What a Sortilin N-terminal domain-containing protein asks of a small helical binder

The surface to picture is a strip of greasy side chains on neighbouring strands, rimmed by polar and charged residues. It belongs to a Sortilin N-terminal domain-containing protein from a Poribacteria bacterium, and our binder is an 89-residue minibinder that lays two helices across it. Structures and outcomes alike are computed here; nobody has measured any of this binding.

Target sequence: MIGCRVDKLTPDATWALINADIPTGQYRVPMAEHQGTLYTVSVDEALASEDGGETWNTLGTRPKGTANGLIVTTAIQKHDPKAPVTLYLALQEKGIFRSTDVGQHWTPL
Starting binder: HKMTIQEYIELIEKRLEEAKEKDPEAYKENPKDFYALPKEILDLGTEVDSKFPPGKIRQMVQMVLGASPNERNIKAFLEFLKDIDKLEQ

Backbone model:
Amino acid sequence: MIGCRVDKLTPDATWALINADIPTGQYRVPMAEHQGTLYTVSVDEALASEDGGETWNTLGTRPKGTANGLIVTTAIQKHDPKAPVTLYLALQEKGIFRSTDVGQHWTPL
Amino acid sequence: HKMTIQEYIELIEKRLEEAKEKDPEAYKENPKDFYALPKEILDLGTEVDSKFPPGKIRQMVQMVLGASPNERNIKAFLEFLKDIDKLEQ
């Protein structure tokens, strides 16, 4: 089997495929949608899918920790067309991290 | 009228400023109690009027402030709110 796929036909199967194909270390991981793109995290990375979760591309290395929330917004910095979104990752007992370069680098707020 | 994000930011900042005026030394000795926001203020995060769904603000309140009120987490939450407020403009 080549690639990673999210099965949206049954709710129970959706996260089983993600856990089998995306190493998350969590029973549930946060997922966000913004303008037709899905975002989530693995144990080490932030990921995006432009095809409804059928394939996932690496955005970058994320801060380590248990992911409790992921929020994606239109970019708060309006002068970089290569960074159209801002990401916020909430980590259990570690606070909120922000990425202004689409998941490549993260800073604590 | 529903509370705006800017009004919510100001409410939290005012609460912290009032606590400093009451006892300027207390925040050094017991930071957790100093940065603890009343539950009523935390619950307002689910009702704050914004272009961003209120459920996400509630998630952040519950994950960051409700379990661990400290200076870092309050500042991070305020920065998040300021970012979200920019998106309403």
């Amino acid at each position: 089997m080549i690639g990673c796929r999210v099965d949206k036909l049954t709710p129970d199967a959706t996260w089983a495929l993600i856990n089998a194909d995306i190493p998350t270390g969590q029973y549930r991981v946060p997922m966000a949608e913004h303008q037709g793109t899905l975002y989530t995290v693995s144990v080490d990375e932030a990921l995006a899918s432009e095809d409804g979760g059928e394939t996932w591309n690496t955005l970058g290395t994320r801060p380590k920790g248990t992911a409790n929330g992921l929020i994606v917004t239109t970019a708060i910095q309006k002068h970089d067309p290569k960074a159209p979104v801002t990401l916020y990752l909430a980590l259990q007992e570690k606070g909120i991290f922000r990425s202004t370069d689409v998941g490549q680098h993260w800073t604590p707020l | 009228h529903k509370m705006t994000i800017q009004e919510y930011i100001e409410l939290i900042e005012k609460r912290l400023e009032e606590a400093k005026e009451k006892d300027p030394e207390a925040y050094k000795e017991n930071p957790k109690d100093f940065y603890a926001l009343p539950k009523e203020i935390l619950d307002l995060g689910t009702e704050v009027d914004s272009k961003f769904p209120p459920g996400k603000i509630r998630q952040m309140v519950q994950m960051v402030l409700g379990a661990s009120p400290n200076e870092r987490n309050i500042k991070a939450f305020l920065e998040f709110l300021k970012d979200i407020d920019k998106l309403e403009q």

On the target, Ile71, Tyr88, Ala90 and Ile96 form the middle of the strip. Asn68 and Gly69 lie to one side, Glu93 and Lys94 sit in and beside a loop, and Arg98 and Leu109 lie near the far helix. The binder brings Met60, Met63 and Val64 from helix 4, and Ala76, Glu79, Phe80, Asp83 and Leu87 from helix 5. Phe52, in the loop before helix 4, reaches the target's Thr73.

We begin with A76S. Ala76, on helix 5, rests against the target's Ile96 and Leu109. In this model, A76S appears to leave the binder better at binding the target, so the edit is carried forward. The Ser76 side chain now hydrogen-bonds to the backbone of Ile96 and Leu109, and the pose shifts. The likely reason is that a small hydroxyl can pair with backbone polar groups where a methyl cannot.

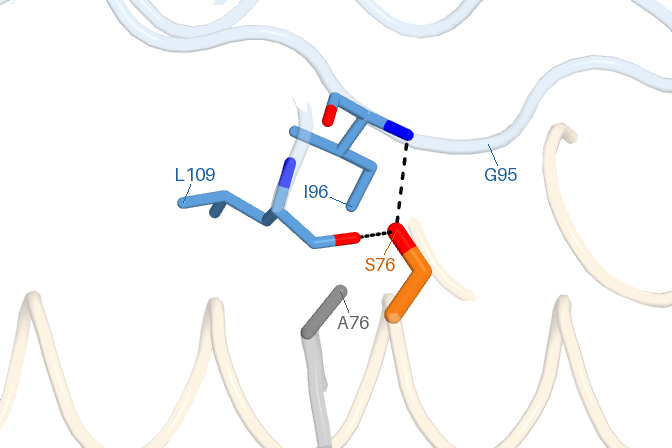
A76S in close-up, with the old side chain gray, the new one orange, and the target's Gly95, Ile96 and Leu109 blue. In every panel, a dashed line is a polar contact in that particular model; only those that persist from model to model count as bonds in the text.

Next comes the double mutant M60T/F80L. Met60, on helix 4, covers the target's Gly69, Ile71, Ala90 and Ile96; Phe80, on helix 5, covers Ile71, Tyr88 and Ile96. The grip of this mutant on the target is predicted to loosen, and neither edit is kept. Thr60 only grazes Ile71 and Ile96, while Leu80 holds Tyr88 and Ile96 but lets go of Ile71. Both edits shrink a side chain over the greasy strip, which probably hurts, though the pair cannot say which matters more.

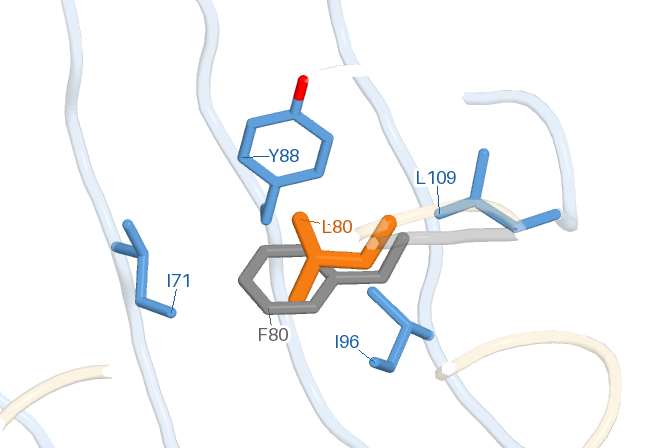
The F80L edit, shown with the target's Ile71, Tyr88, Ile96 and Leu109.

Now back to position 76, with S76D. Ser76 is the residue whose side chain bonds to the backbone of Ile96 and Leu109. The computed verdict on S76D is strongly reduced binding, and the serine stays. Asp76 merely skirts Gly95 and Ile96, the pose shifts, and the binder's Phe80 loses Ile71. A likely reason is that the new negative charge finds no partner here.

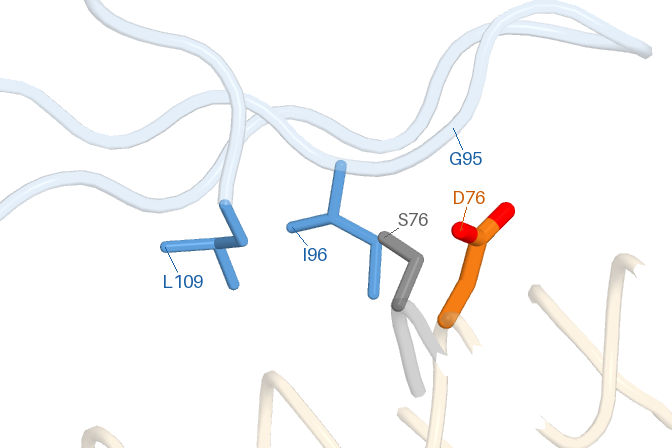
The S76D edit, shown with the target's Gly95, Ile96 and Leu109.

The following mutant is F52M/Q89N. Phe52 touches the target's Ile71 and Thr73, and Gln89, at the binder's tail end, hardly reaches Gln77. Once both edits are made, the interaction with the target is predicted to be preserved much as in the best design so far, and they are not carried forward. Met52 keeps Ile71 but not Thr73, while the backbone of Asn89 hydrogen-bonds to Lys78. Perhaps one nonpolar side chain at 52 simply stands in for another.

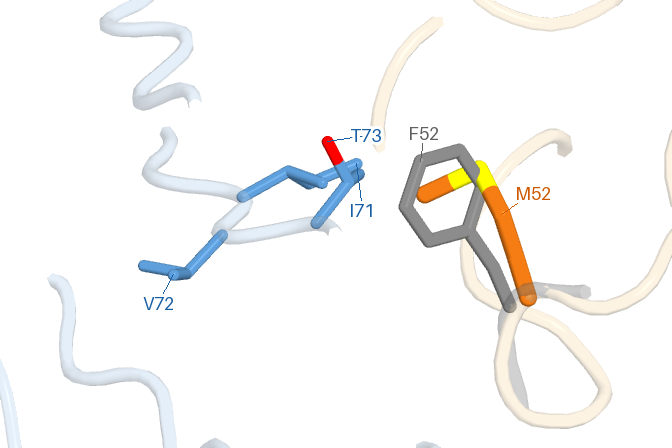
The F52M edit, shown with the target's Ile71, Val72 and Thr73.

E88I comes next. Glu88, near the end of helix 5, touches the target's Ile76. Versus the best design so far, the E88I mutant is probably about as good a binder, by prediction, and the glutamate stays. Ile88 makes no steady contact with the target at all. That suggests the contact from Glu88 was worth little.

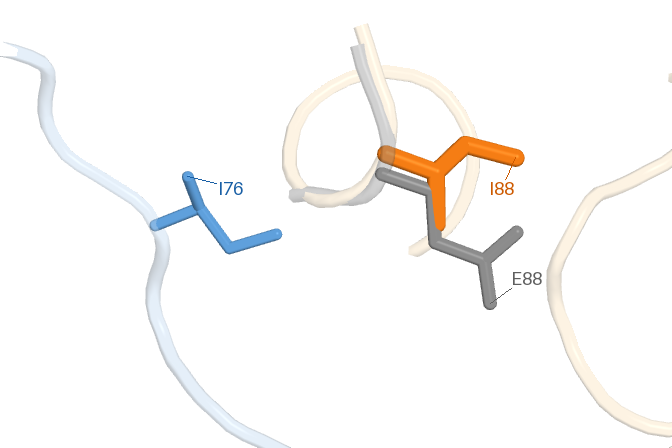
The E88I edit, shown with the target's Ile76.

S76T keeps the hydroxyl of Ser76, with its bonds to the backbone of Ile96 and Leu109 at stake, and adds one methyl group. The S76T mutant is a drop: it is predicted to bind the target far worse. Thr76 still touches Ile96, but both of those hydrogen bonds are gone, the pose shifts, and Phe80 again loses Ile71. The extra bulk is the likely problem, since the polar group itself is still there.

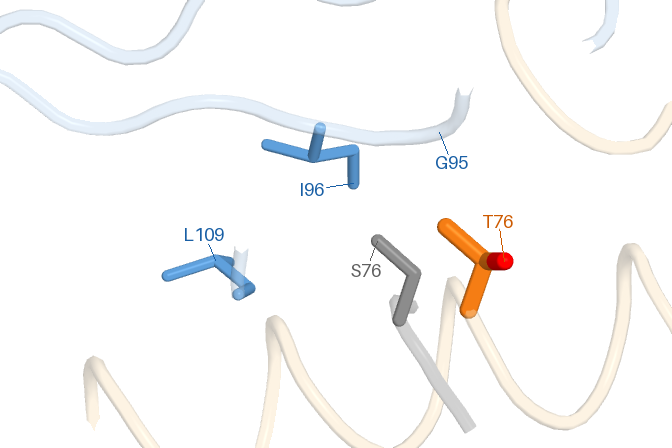
The S76T edit, shown with the target's Gly95, Ile96 and Leu109.

In K56W/N73Y, two large aromatics go in. Lys56, on helix 4, touches the target's Ile71; Asn73, on helix 5, just brushes Glu93, Lys94 and Gly95. In this model, the pair appears to leave the binder worse at binding the target, and it is set aside. Trp56 still touches Ile71, and the Tyr73 side chain even hydrogen-bonds to the backbone of Leu91, Gln92 and Glu93. Yet Phe52 loses Ile71 and Met60 loses Ala90, so the added bulk may be disturbing its neighbours; which aromatic is responsible stays open.

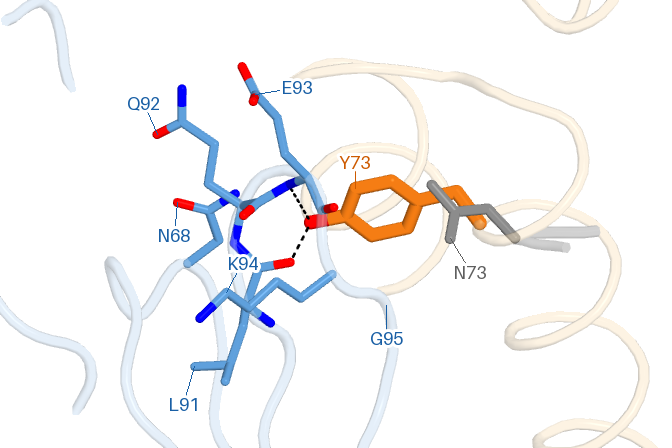
The N73Y edit, shown with the target's Asn68, Leu91, Gln92, Glu93, Lys94 and Gly95.

I84W/E88M works further along helix 5. Ile84 leans on the target's Tyr88, and Glu88 touches Ile76. The grip of this mutant is expected to loosen, and the best design so far stands. Trp84 trades Tyr88 for Ile71 and Thr73, while Met88 touches Thr73 and Ile76. These contacts look no poorer than before, so they don't explain the result.

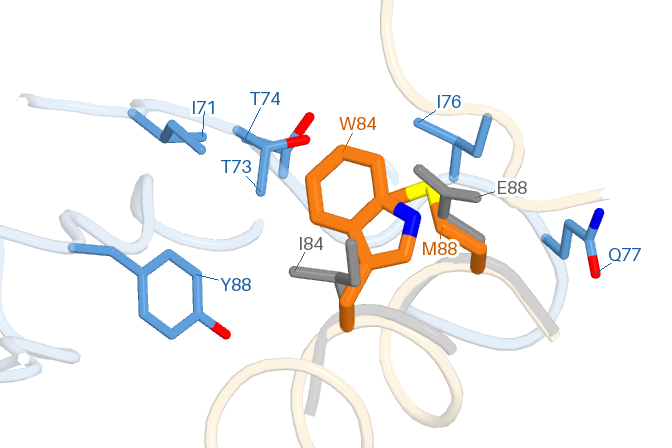
The I84W and E88M edits, shown with the target's Ile71, Thr73, Thr74, Ile76, Gln77 and Tyr88.

Next is M63K/R72E. Met63, on helix 4, touches the target's Asn68, and the Arg72 side chain hydrogen-bonds to the backbone of Lys94. The verdict on the pair is roughly unchanged binding, as modelled, and it is not adopted. Lys63 touches Asn68 and Gln92, and its backbone bonds with that of Glu93; Glu72 has no steady contact. Gains at one position may be offsetting losses at the other.

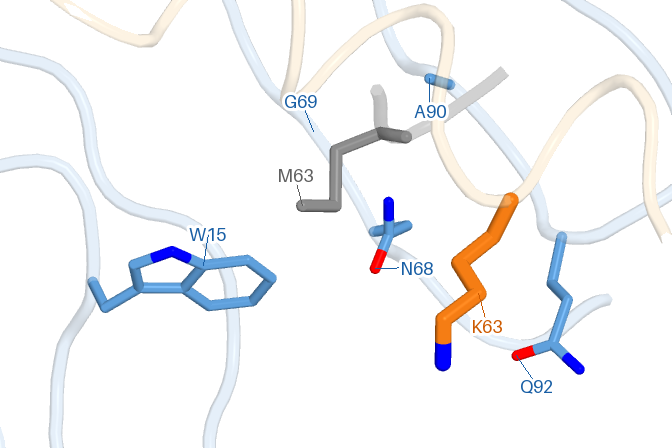
The M63K edit, shown with the target's Trp15, Asn68, Gly69, Ala90 and Gln92.

M60N tests position 60 by itself. Met60 spans the target's Gly69, Ile71, Ala90 and Ile96. Once M60N is made, the interaction with the target is predicted to be undermined, and methionine stays. Asn60 holds on to Ile71 alone. A shorter, polar side chain probably suits this greasy ground badly.

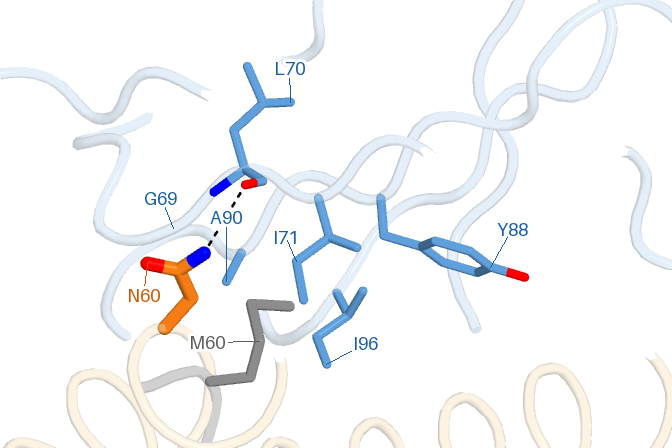
The M60N edit, shown with the target's Gly69, Leu70, Ile71, Tyr88, Ala90 and Ile96.

S76N/D83E changes two polar residues on helix 5. Ser76 has its bonds to the backbone of Ile96 and Leu109; Asp83 hydrogen-bonds to the target's Tyr88 and forms a salt bridge with Arg98. Versus the best design so far, this mutant is probably a far weaker binder, and both edits are dropped. The Asn76 side chain bonds to the backbone of Ile96 but no longer to Leu109, while Glu83 keeps both polar partners. Size at 76 is therefore the likelier trouble, though the pairing leaves some doubt.

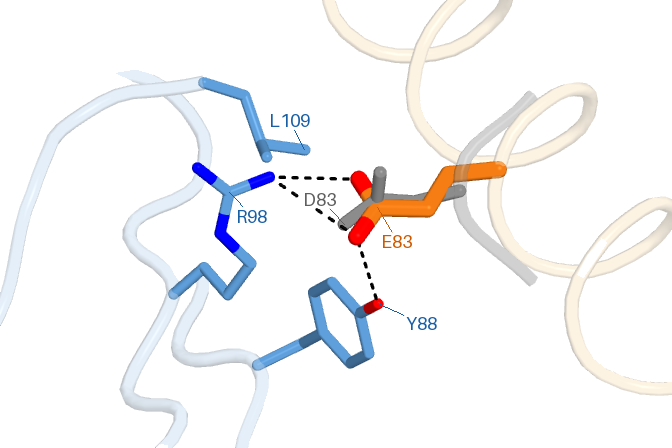
The D83E edit, shown with the target's Tyr88, Arg98 and Leu109.

P53L moves to the loop before helix 4, where Pro53 has no steady contact with the target. The P53L mutant is, by prediction, no real gain and no real loss, and proline stays. Leu53 makes no steady contact either. The pose does shift, and Phe52 lets go of Ile71 and Thr73, which hints that those touches count for little.

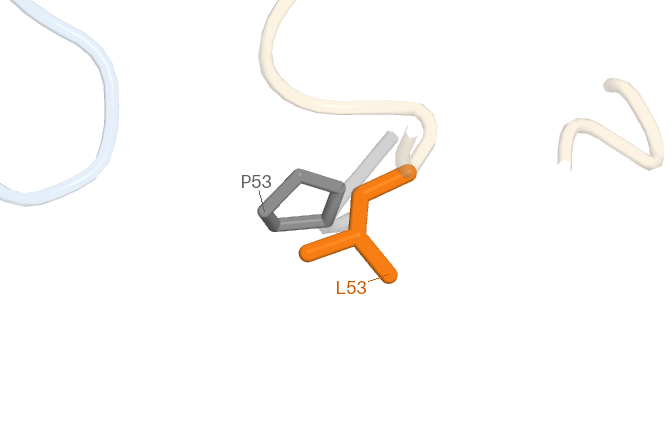
The P53L edit, with the old binder laid onto the new pose and no target residue close enough to draw.

P54M is next door, at the start of helix 4, and Pro54 also lacks steady contact. In this model, P54M appears to leave the binder about as good as before at binding the target, and it isn't carried forward. Met54 finds nothing steady to touch. A side chain out of the target's reach has little direct say.

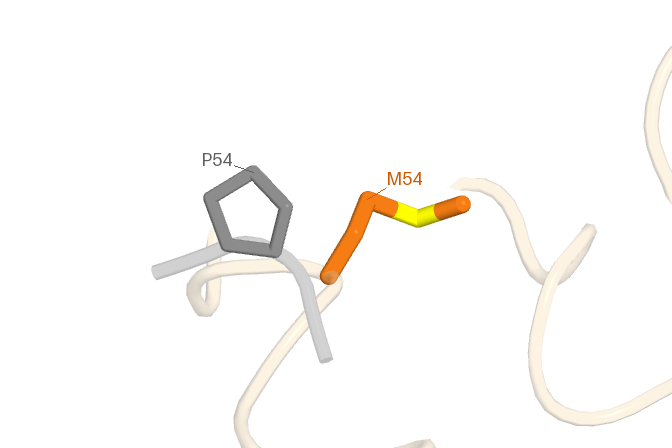
The P54M edit, with no target residue close enough to draw.

With F52Y/M63A we return to two contact positions. Phe52 touches the target's Ile71 and Thr73, and Met63 touches Asn68. The grip of this mutant on the target is predicted to tighten, and both edits are carried forward. Tyr52 hardly reaches Thr74, Ala63 still touches Asn68, and the pose shifts. The Asn70 side chain also gains a hydrogen bond to the backbone of Glu93. The smaller Ala63 may let the binder settle better, but the two edits can't be separated.

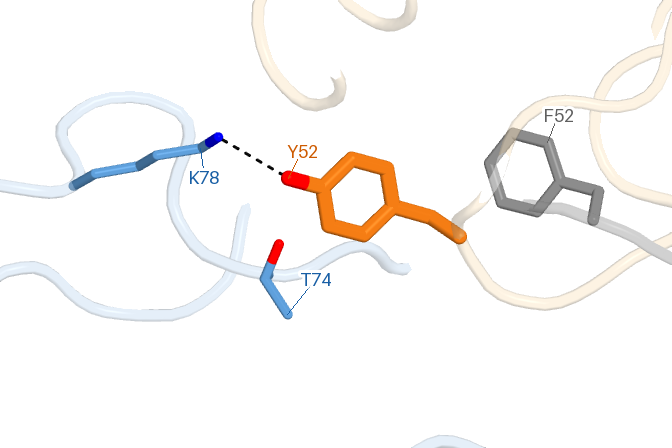
The F52Y edit, with the old binder laid onto the new pose and the target's Thr74 and Lys78 drawn.

A63I/F77Y puts bulk back at 63. Ala63 touches the target's Asn68, and Phe77, on helix 5, barely meets Ile96. The verdict on the pair is reduced binding, again as computed, and alanine stays. Ile63 touches Asn68 and Gly69, and Tyr77 sits much as Phe77 did. But Asn70 loses its bond to the Glu93 backbone, so crowding at 63 is a fair guess, with F77Y not cleared.

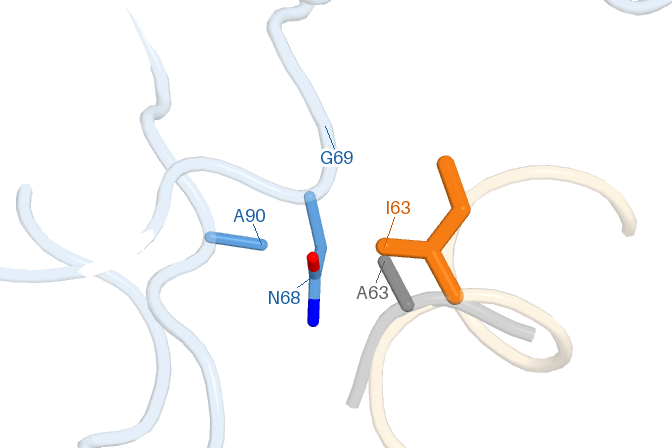
The A63I edit, shown with the target's Asn68, Gly69 and Ala90.

V64I/S68L comes next. Val64, on helix 4, touches the target's Ile96, and Ser68, in the loop between the helices, just meets Glu93. Once these are made, the interaction is predicted to be preserved at about the same strength, and neither is adopted. Ile64 reaches Ala90, Gly95 and Ile96, while Leu68 is no closer to Glu93 than serine was. Extra nonpolar contact at 64 seems tolerated, though the edit at 68 could be masking a gain.

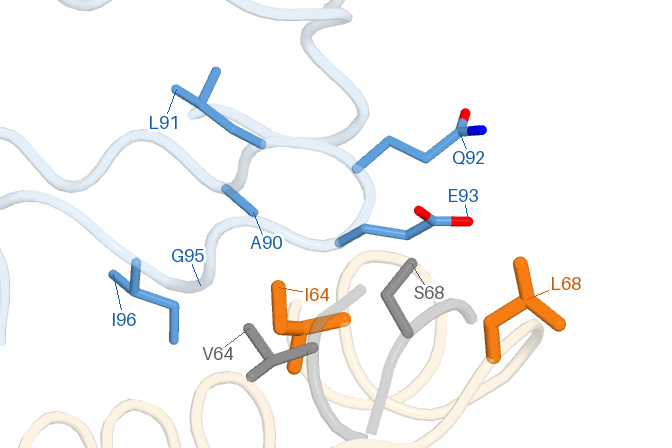
The V64I and S68L edits, shown with the target's Ala90, Leu91, Gln92, Glu93, Gly95 and Ile96.

In Y52L/Q59V, both edits turn a polar side chain nonpolar. Tyr52 barely reaches the target's Thr74, and Gln59, on helix 4, barely reaches Leu70 and Ile71. Versus the best design so far, this mutant is probably the stronger binder, and both edits go forward. Val59 settles against Asp12 and Ile71, Leu52 grazes Ile71 and Thr73, and Met60 gains Gly69, Leu70 and Ala90. A nonpolar residue at 59 likely suits Ile71 better, though Leu52 may share the credit.

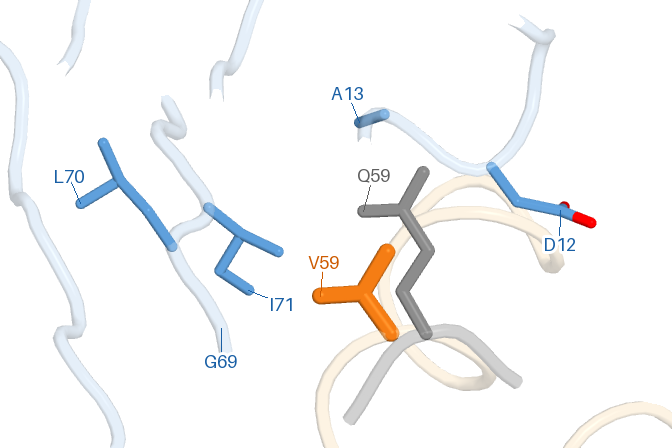
The Q59V edit, shown with the target's Asp12, Ala13, Gly69, Leu70 and Ile71.

V59Q/V64L undoes one of those edits and adds another. Val59 touches the target's Asp12 and Ile71, and Val64 touches Ile96. The mutant is a drop, predicted to bind the target worse. Gln59 falls back to grazing Leu70 and Ile71, Leu64 spreads onto Ala90, Gly95 and Ile96, and Asn70 loses its bond to the Glu93 backbone. This fits valine being preferred at 59, but Leu64 could also be to blame.

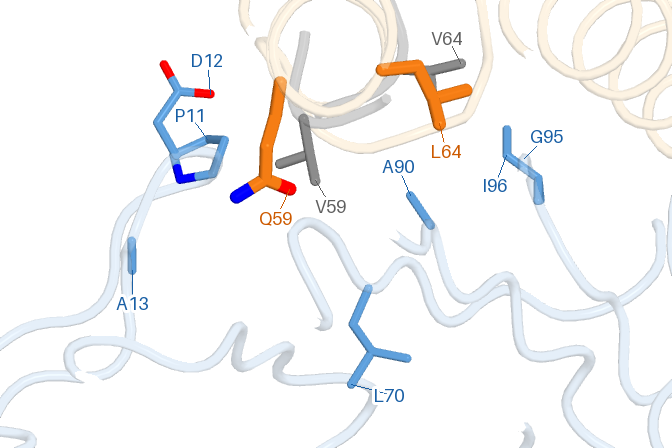
The V59Q and V64L edits, shown with the target's Pro11, Asp12, Ala13, Leu70, Ala90, Gly95 and Ile96.

So the overall best is the Y52L/Q59V mutant, which differs from the start by F52L, Q59V, M63A and A76S. It is predicted to bind far better than the starting design.

Best design: HKMTIQEYIELIEKRLEEAKEKDPEAYKENPKDFYALPKEILDLGTEVDSKLPPGKIRVMVQAVLGASPNERNIKSFLEFLKDIDKLEQ

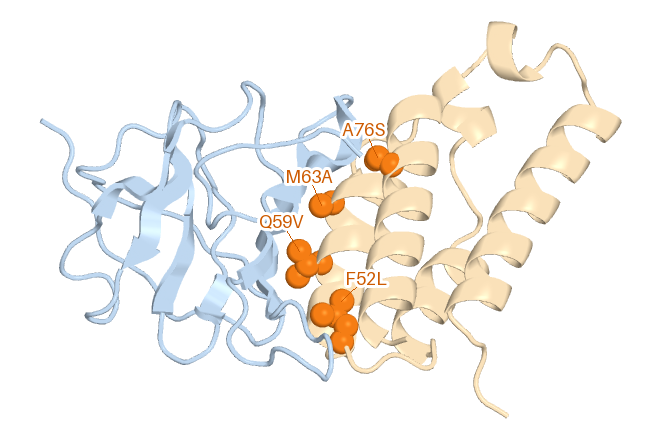
The whole complex, target pale blue and binder pale orange, with the side chains that differ from the start as orange spheres.

What, then, does this target want? The predictions favor a greasy core: Met60 across Gly69, Leu70, Ile71, Ala90 and Ile96, with Phe80 on Ile71, Tyr88 and Ile96. Asparagine at 60 is predicted to hurt by itself; shrinking Phe80 was tried only alongside another edit. Valine looks good at 59, and at 64 valine or isoleucine seems acceptable.

Position 76 is the strictest. It favors serine, small and able to bond to the target's backbone. Alanine does less well, threonine and aspartate do far worse, and asparagine looks poor too, though it came with a second edit. Position 63 seems to favor small alanine, again with paired edits behind the evidence.

Around the rim, charge and polarity have work to do. Arg58 forms a salt bridge with the target's Asp12, and Asp83 does so with Arg98. Ser68, Asn70 and Asn73 meet the Glu93 loop. These are sensible to keep, though they are little tested. Lys51 sits near the target's Lys78, like charge by like charge, so a neutral or acidic residue there is an untested idea.

What to avoid is polar side chains over the greasy strip, bulk or negative charge at 76, and large aromatics added merely to collect contacts. Positions 53 and 54 offer little leverage in these predictions, and 52 tolerates several nonpolar choices.